The target is a DUF4157 domain-containing protein from a Planctomycetota bacterium.

Target sequence: MSLRLWNQLQTLWCYLWPSPYTLLGLLVYLIPIRGSRSLIVHRGTIGVFGPAVERLLVRAPVLGGAAAMTFGHAILARDKETFIETWNHERVHVDQYQRWGLLFVPMYLGVGLLLKLQRKDPYWDNPFEIEARRLGDGLDC

Starting nanobody, numbered sequentially along the chain: QVQLVESGGGLVQAEGSLRLSCLVSGDGVKFLNMGWYRQAPGKQREFVARILSKDQIDYADSVRGRFTISKDNSKKTLYLQMGSLQPEDTAVYYCRLTHPFLYWGQGTQVTVSS

This is the structural model for those sequences.
């Protein structure tokens, strides 16, 4: 098998096995709520914007709601400017989806629960968020 | 809690200058991924300038060369130096912090008279 064919098959697998999550993210785009909605394809990710995305992100269980949220290869963001501003961070979550596939969300939530039981922050202390800040944002914490 | 407080807005004549400041207060938030937006009466809010990680700076085309964004990490303050102001720059200017949550300031009015 040529190196080129092997790389193409690995790339295909990286997209396929988290694809149920990617589909869930894209289904939010299809929710028929009055207002402008759009998609942007950027460097192997899909930015998803619109009133349905805004409603989802505002209801996130954090103060002020989430700026963006990653579902597989779909990055749901408040708008295009927010997508640009958070892309380096959310790209790391896309890589985590490619690495862990269907297991990523259970692992993320499971680690979050364990952190909460240890009286730690399930977002700020989460290893997946620490990795995103280190690799995506250039931060040590 | 994170709070963003803008200051420095006001009335200025065309070709004049203003410097906006945005003081960031609160615990545990890195002073990164910050920017300025503006909203003119009857128009949609638009991007003006931002500083991202690795000191990446972006400007809207309409302000490039006239506005300069900067920050002072020790004072936790974001700045927007606005030069060569035109009546079209009249708007409410908002400071924004985007990671991990979306935070907005209250806005400061900038009015440019001809």
């Amino acid at each position: 098998m040529s190196l080129r064919l092997w790389n193409q098959l690995q790339t295909l697998w990286c997209y396929l096995w988290p694809s149920p999550y990617t589909l869930l993210g894209l289904l939010v785009y299809l929710i028929p709520i009055r207002g402008s909605r759009s998609l942007i394809v950027h460097r192997g990710t899909i930015g998803v914007f619109g009133p349905a995305v805004e409603r989802l992100l505002v209801r996130a269980p954090v103060l002020g709601g989430a700026a963006a949220m990653t579902f597989g290869h779909a990055i749901l963001a408040r708008d295009k400017e927010t997508f640009i501003e958070t892309w380096n961070h959310e790209r790391v979550h896309v890589d985590q989806y490619q690495r862990w596939g269907l297991l990523f969300v259970p692992m993320y939530l499971g680690v979050g629960l364990l952190l909460k039981l240890q009286r730690k922050d399930p977002y700020w202390d989460n290893p997946f968020e620490i990795e995103a800040r280190r690799l995506g944002d250039g931060l040590d914490c | 809690q994170v709070q963003l407080v803008e200051s420095g807005g006001g009335l200025v004549q065309a070709e004049g200058s203003l410097r906006l400041s945005c003081l960031v207060s609160g615990d545990g938030v890195k002073f990164l991924n910050m920017g300025w937006y503006r909203q003119a009466p009857g128009k949609q809010r638009e991007f003006v300038a931002r500083i991202l990680s690795k000191d990446q700076i972006d400007y809207a085309d309409s302000v490039r060369g006239r506005f300069t964004i900067s920050k002072d990490n020790s004072k936790k303050t974001l700045y927007l130096q606005m030069g060569s102001l035109q009546p079209e720059d009249t708007a409410v200017y908002y400071c924004r912090l985007t990671h991990p949550f979306l935070y907005w300031g209250q806005g400061t009015q900038v009015t440019v008279s001809s």

Every structure and every effect on binding described here comes from computational prediction, with no laboratory measurement behind it.

## Mutant 1: Leu102Asp

Computationally, the binder carrying Leu102Asp binds far less favorably than the baseline, which at this point is the starting design. Leu102, in the binder's CDR3, rests against target loop residues Ala67 and Arg78. Aspartate could in principle pair with that arginine, yet the mutant cannot be placed reliably on the target. The site may need leucine's nonpolar surface more than an opposite charge. Leu102 stays.

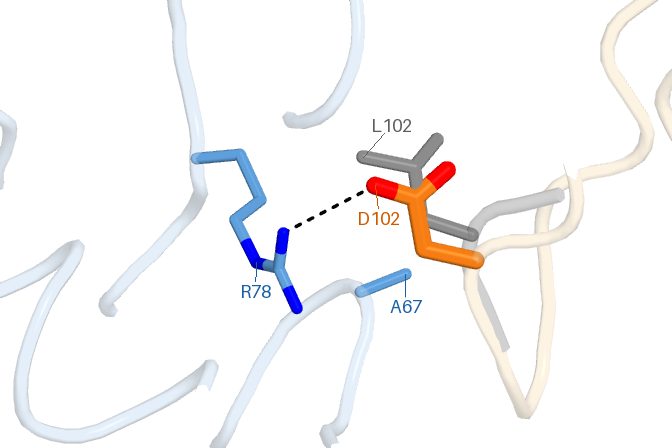
Leu102Asp near target Ala67 and Arg78, with the old side chain gray, the new one orange and target residues blue. Throughout, dashed lines are the polar contacts of just the one model drawn; a bond that most other predictions lack is treated as absent in the text.

## Mutant 2: Arg96His/Pro100Phe

Predicted binding to the target, given Arg96His/Pro100Phe, drops sharply. In the baseline's CDR3, Arg96 forms salt bridges with target Asp79 and Glu85 and a hydrogen bond to Thr82, while Pro100 lies against target Tyr123 and Trp124. The mutant has no dependable binding mode. Histidine is shorter and mostly neutral, and phenylalanine is bulkier and lacks proline's backbone restraint, so either could be responsible.

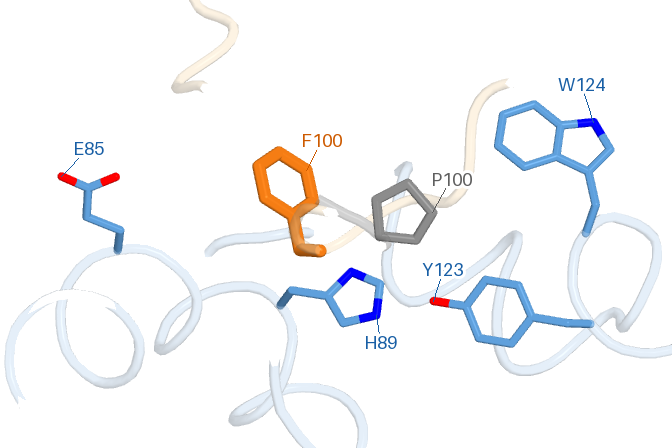
Pro100Phe with target Glu85, His89, Tyr123 and Trp124.

## Mutant 3: Arg96Lys

With Arg96Lys installed, the design is expected to prove a superior binder. Lysine keeps the hydrogen bond to target Thr82 and the salt bridge to Glu85, and also packs against Glu85, but gives up the bridge to Asp79. Its compact charged tip may fit this part of the target helix better, although the contacts alone do not explain the gain. This mutant becomes the baseline.

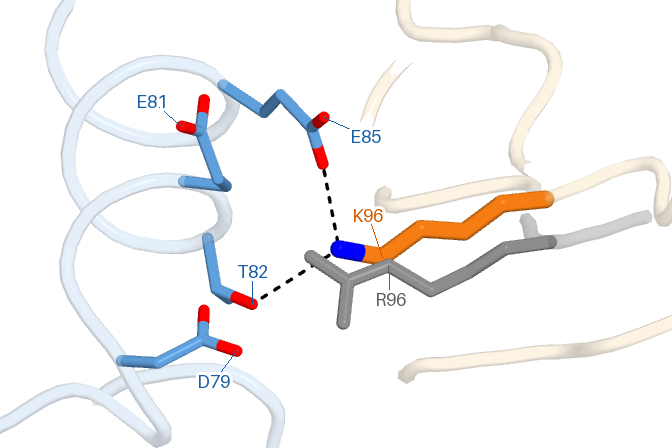
Arg96Lys among target Asp79, Glu81, Thr82 and Glu85.

## Mutant 4: Arg50His/Leu52Arg/Lys96His

In the computed comparison, Arg50His/Leu52Arg/Lys96His binds much less favorably than the baseline. Arg50, in the binder's CDR2, normally forms salt bridges with target Glu81 and Glu85 and lies against Ile84, while Leu52 touches Glu85. No credible complex emerges. Histidines at 50 and 96 probably leave the glutamates without charged partners, and an arginine at 52 does not rescue the combination.

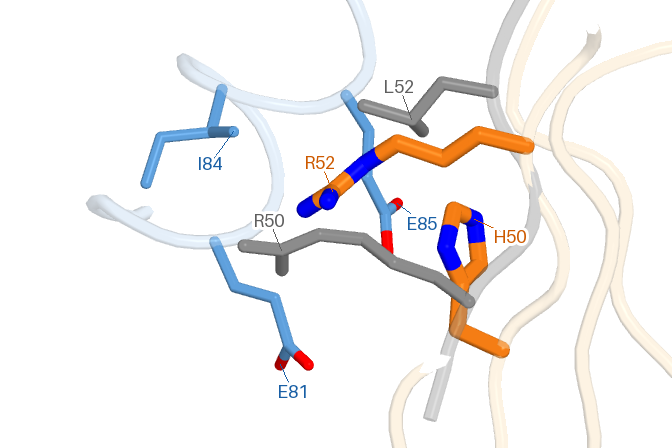
Arg50His and Leu52Arg beside target Glu81, Ile84 and Glu85.

## Mutant 5: Lys30Met/Leu32Lys/Arg50Asp

Given Lys30Met/Leu32Lys/Arg50Asp, modelled binding falls steeply, and the binder's position becomes uncertain. The CDR1 residues contribute little in the baseline: Lys30 only grazes target Leu139, and Leu32 has no lasting contact. Arg50Asp is therefore the likeliest cause, since it would point a negative charge at target Glu81 and Glu85, but it is not tested alone.

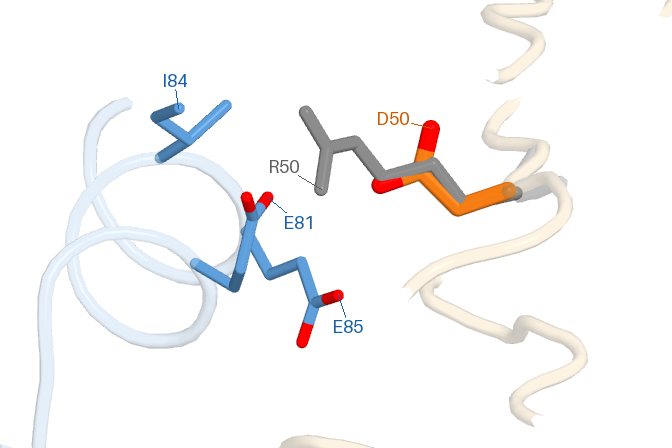
Arg50Asp near target Glu81, Ile84 and Glu85, with the mutant superimposed on the earlier design's pose.

## Mutant 6: Leu52Met/Lys96Gln

With Leu52Met/Lys96Gln in place, the design is predicted to be a far inferior binder. Both original side chains meet target Glu85, and the mutant finds no convincing orientation. Methionine preserves the nonpolar character of position 52, whereas glutamine at 96 can donate hydrogen bonds but cannot form a salt bridge. Together with the histidine mutants, this suggests that position 96 needs a positive charge.

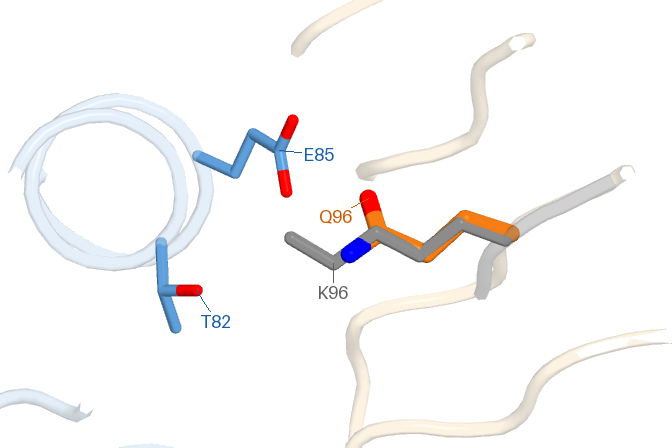
Lys96Gln near target Thr82 and Glu85, with the mutant overlaid on the earlier design's pose.

## Mutant 7: Lys30Val/Arg50Ser/Ser53Leu

Computationally, the binder carrying Lys30Val/Arg50Ser/Ser53Leu fares much worse than the baseline, with no trustworthy placement. Serine at 50 has neither the reach nor the charge to engage target Glu81 and Glu85. Leucine at 53 cannot reproduce the hydroxyl's hydrogen bond from Ser53, which in the baseline bonds to target Asn88 and touches Asp137. Both changes could matter, while Lys30 has little contact to lose.

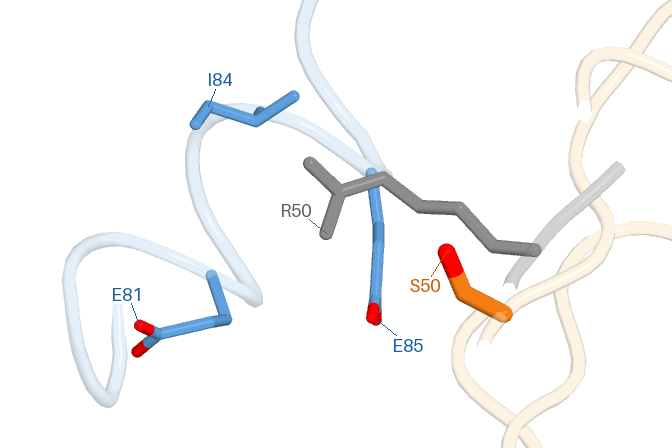
Arg50Ser facing target Glu81, Ile84 and Glu85.

## Mutant 8: Arg50Lys/Thr98His/Phe101Met

Binding with Arg50Lys/Thr98His/Phe101Met is predicted to drop heavily, and the complex is left poorly defined. In the baseline's CDR3, Thr98 hydrogen-bonds to target Glu85 and packs against Thr86, while Phe101 touches target Val62, Tyr123 and Trp124. Histidine may crowd the threonine's site. Lysine keeps the charge at 50 but may not span both glutamates as arginine's broad guanidinium group does. The effects cannot be separated.

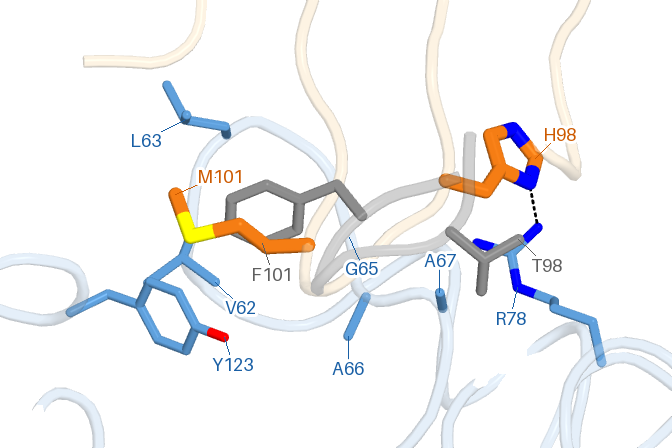
Phe101Met and Thr98His with target Val62, Leu63, Gly65, Ala66, Ala67, Arg78 and Tyr123.

## Mutant 9: Phe31Tyr/Asn33Pro

With Phe31Tyr/Asn33Pro installed in CDR1, the design is expected to be a roughly equivalent binder. Neither aromatic residue at 31 holds a steady contact. Asn33's hydrogen bond to the backbone of target Glu85 gives way to proline packing on the same residue, and binder Leu52 gains contact with target Ile84. The new packing may offset the lost bond. The baseline is unchanged.

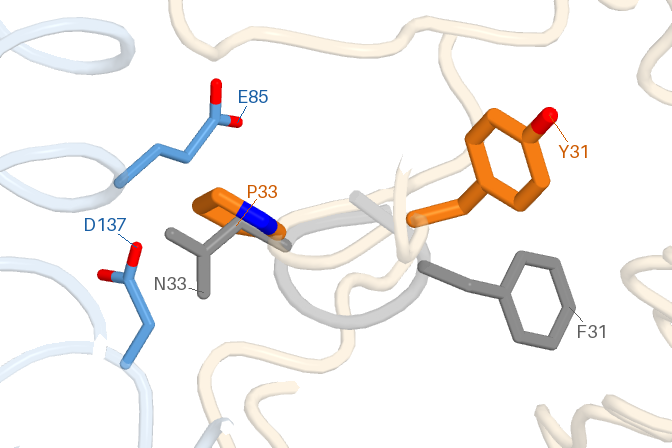
Asn33Pro and Phe31Tyr with target Glu85 and Asp137.

## Mutant 10: Thr98Gln

The binder carrying Thr98Gln is computed to bind far less favorably than the baseline. This lone substitution is enough to leave the binding mode unresolved. Threonine sits against target Glu85 and Thr86, offering Glu85 a hydroxyl close to the binder's backbone. Glutamine can also donate hydrogen bonds but is longer, so size and geometry probably matter here, a reading that also fits the earlier histidine.

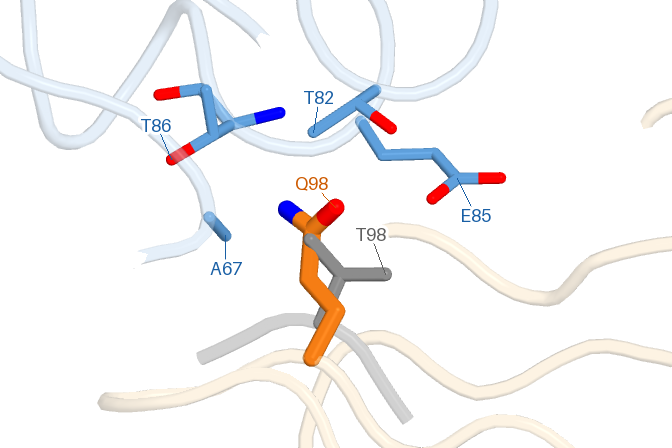
Thr98Gln among target Ala67, Thr82, Glu85 and Thr86.

## Mutant 11: Phe31Tyr/Asn33Pro/Phe101Ile

Predicted binding, given Phe31Tyr/Asn33Pro/Phe101Ile, rises. The CDR1 pair behaves as in mutant 9, where it was neutral, so the comparison points to Ile101, at least in this background. Isoleucine keeps phenylalanine's contact with target Val62 but drops those with Tyr123 and Trp124. A smaller, branched side chain may settle more easily beside the neighboring target loop. All three substitutions enter the baseline.

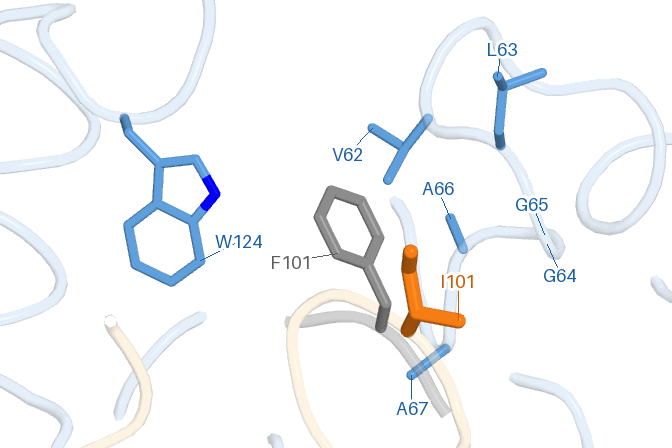
Phe101Ile beside target Val62, Leu63, Gly64, Gly65, Ala66, Ala67 and Trp124.

## Mutant 12: Leu32Tyr/Pro33Met/Leu52Val

With Leu32Tyr/Pro33Met/Leu52Val installed, the modelled design proves a much poorer binder and lacks a reliable fit to the target. In the baseline, Leu32 just brushes target Asp137, Pro33 rests on Glu85, and Leu52 covers Ile84 and Glu85. Larger residues at 32 and 33 may disturb CDR1, while valine may be too short to reach the helix. No single cause can be assigned.

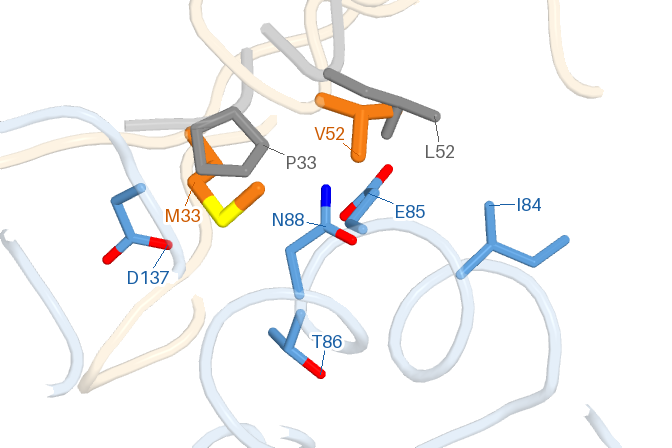
Leu52Val and Pro33Met with target Ile84, Glu85, Thr86, Asn88 and Asp137.

## Mutant 13: Lys54Gly

Computationally, the binder carrying Lys54Gly binds comparably to the baseline. Neither residue at this CDR2 position engages the target consistently, which probably explains why removing the side chain costs nothing evident. Elsewhere, binder His99 picks up target Arg133 and Ile101 picks up Gly65, without a net benefit. Lys54 is retained.

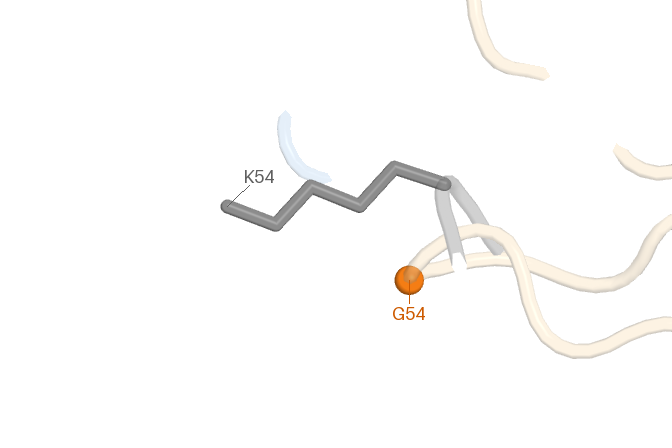
Lys54Gly with the old binder laid onto the new pose and no target residue close enough to be drawn.

## Mutant 14: Leu52Phe/Ile101Tyr

Given Leu52Phe/Ile101Tyr, predicted binding drops markedly. The new rings keep their predecessors' partners, target Ile84 and Glu85 for position 52 and Val62 for position 101, but binder His99 loses a hydrogen bond to target Tyr123. A bulky tyrosine may shift CDR3, in keeping with the earlier preference for isoleucine over phenylalanine. The contacts, however, hardly account for so large a loss.

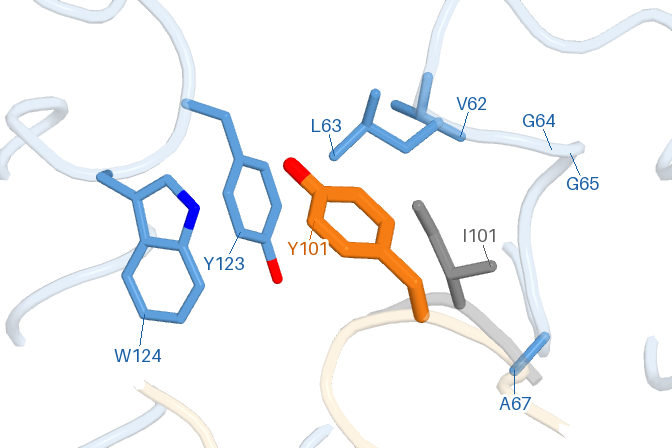
Ile101Tyr beside target Val62, Leu63, Gly64, Gly65, Ala67, Tyr123 and Trp124.

## Mutant 15: Leu32Ser/Ser53Pro

With Leu32Ser/Ser53Pro in place, the design is expected to be a better binder. Ser32 gives up leucine's faint contact with target Asp137, and Pro53 packs there, whereas Ser53 has no steady partner in the current baseline. Binder Tyr31 now reaches target Leu139, and Lys54 touches Asp137 and hydrogen-bonds to the backbone of Leu135.

In exchange, binder Leu52 leaves target Ile84, and His99 loses hydrogen bonds to target His89 and Tyr123. Proline may brace CDR2 toward the target's C-terminal region, though neither substitution is tested alone. Both are carried forward.

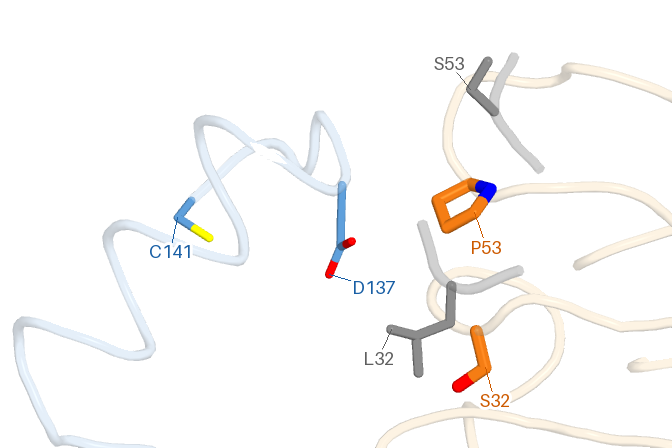
Ser53Pro and Leu32Ser with target Asp137 and Cys141.

## Mutant 16: Leu52Phe/Lys54Arg

In the computed comparison, Leu52Phe/Lys54Arg binds more favorably than the baseline. The partners are unchanged: Phe52 rests on target Glu85, and Arg54 bonds to the Leu135 backbone while lying against Asp137 and Gly138. The broader side chains may cover these surfaces more fully, but the credit cannot be divided. Phe52's acceptance here casts further suspicion on Tyr101 in mutant 14, although the background differs. This mutant becomes the baseline.

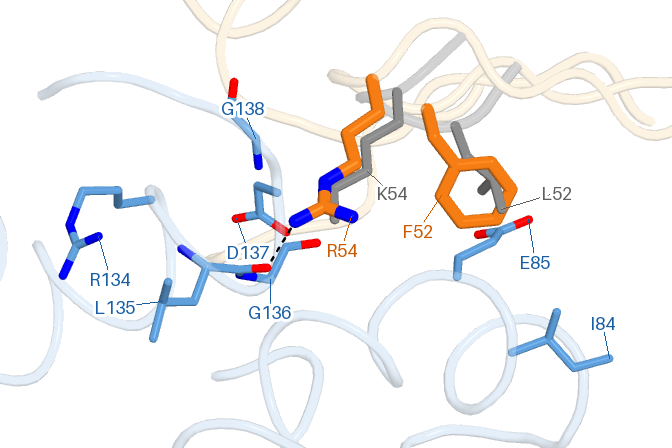
Lys54Arg and Leu52Phe with target Ile84, Glu85, Arg134, Leu135, Gly136, Asp137 and Gly138.

## Mutant 17: His99Gln/Leu102Gly

Modelled binding, given His99Gln/Leu102Gly, drops. Gln99 preserves histidine's packing against target Thr86 and His89 and adds a hydrogen bond to His89, while binder Ile101 gains target Ala66. Gly102, however, loses leucine's contact with Arg78 and only skims Ala67. As with Leu102Asp, the missing nonpolar side chain is a plausible cause, and glycine may also loosen the loop. Neither substitution is kept.

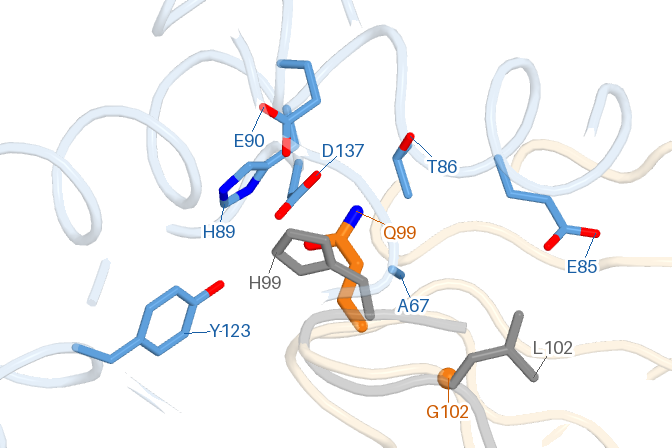
His99Gln and Leu102Gly with target Ala67, Glu85, Thr86, His89, Glu90, Tyr123 and Asp137.

## The resulting design

Mutant 16 is the best overall, with a confidently modelled interface and predicted binding far better than the start. It carries Phe31Tyr/Leu32Ser/Asn33Pro/Leu52Phe/Ser53Pro/Lys54Arg/Arg96Lys/Phe101Ile.

Final sequence: QVQLVESGGGLVQAEGSLRLSCLVSGDGVKYSPMGWYRQAPGKQREFVARIFPRDQIDYADSVRGRFTISKDNSKKTLYLQMGSLQPEDTAVYYCKLTHPILYWGQGTQVTVSS

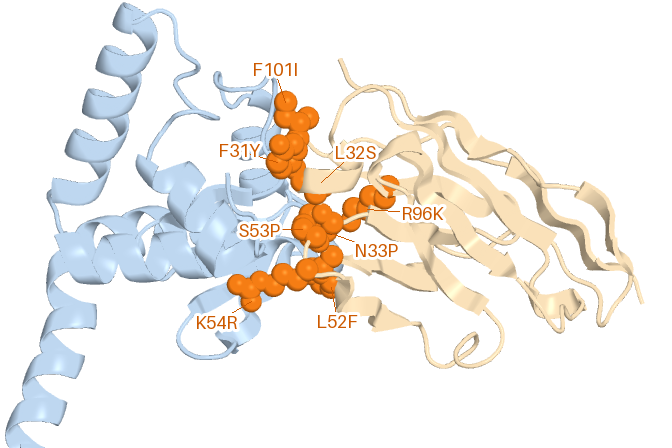
The whole final complex, with the target pale blue, the binder pale orange and side chains that differ from the start as orange spheres.

## What this target wants

The predictions favor a binder organized around target Glu81 and Glu85. Arg50 forms salt bridges with both, Lys96 engages Glu85 and Thr82, and the small Thr98 hydrogen-bonds to Glu85. Binder Pro33 and Phe52 pack around this polar center, supported by framework Tyr37 and Phe47.

In the rest of CDR3, they favor His99 against target Thr86 and His89, followed by nonpolar residues: Pro100 against Tyr123 and Trp124, the compact Ile101 by Val62 and Leu63, and Leu102 against Arg78. At the target's C-terminal end, binder Tyr31 and Pro53 meet Leu139 in the final model, and Arg54 donates a hydrogen bond to the Leu135 backbone.

The predictions argue against replacing Arg50, removing the charge at 96, lengthening residue 98, placing an aromatic ring at 101, or trading Leu102 for aspartate or glycine. The warnings about Thr98Gln and Leu102Asp rest on single substitutions, while the others are inferred from combinations.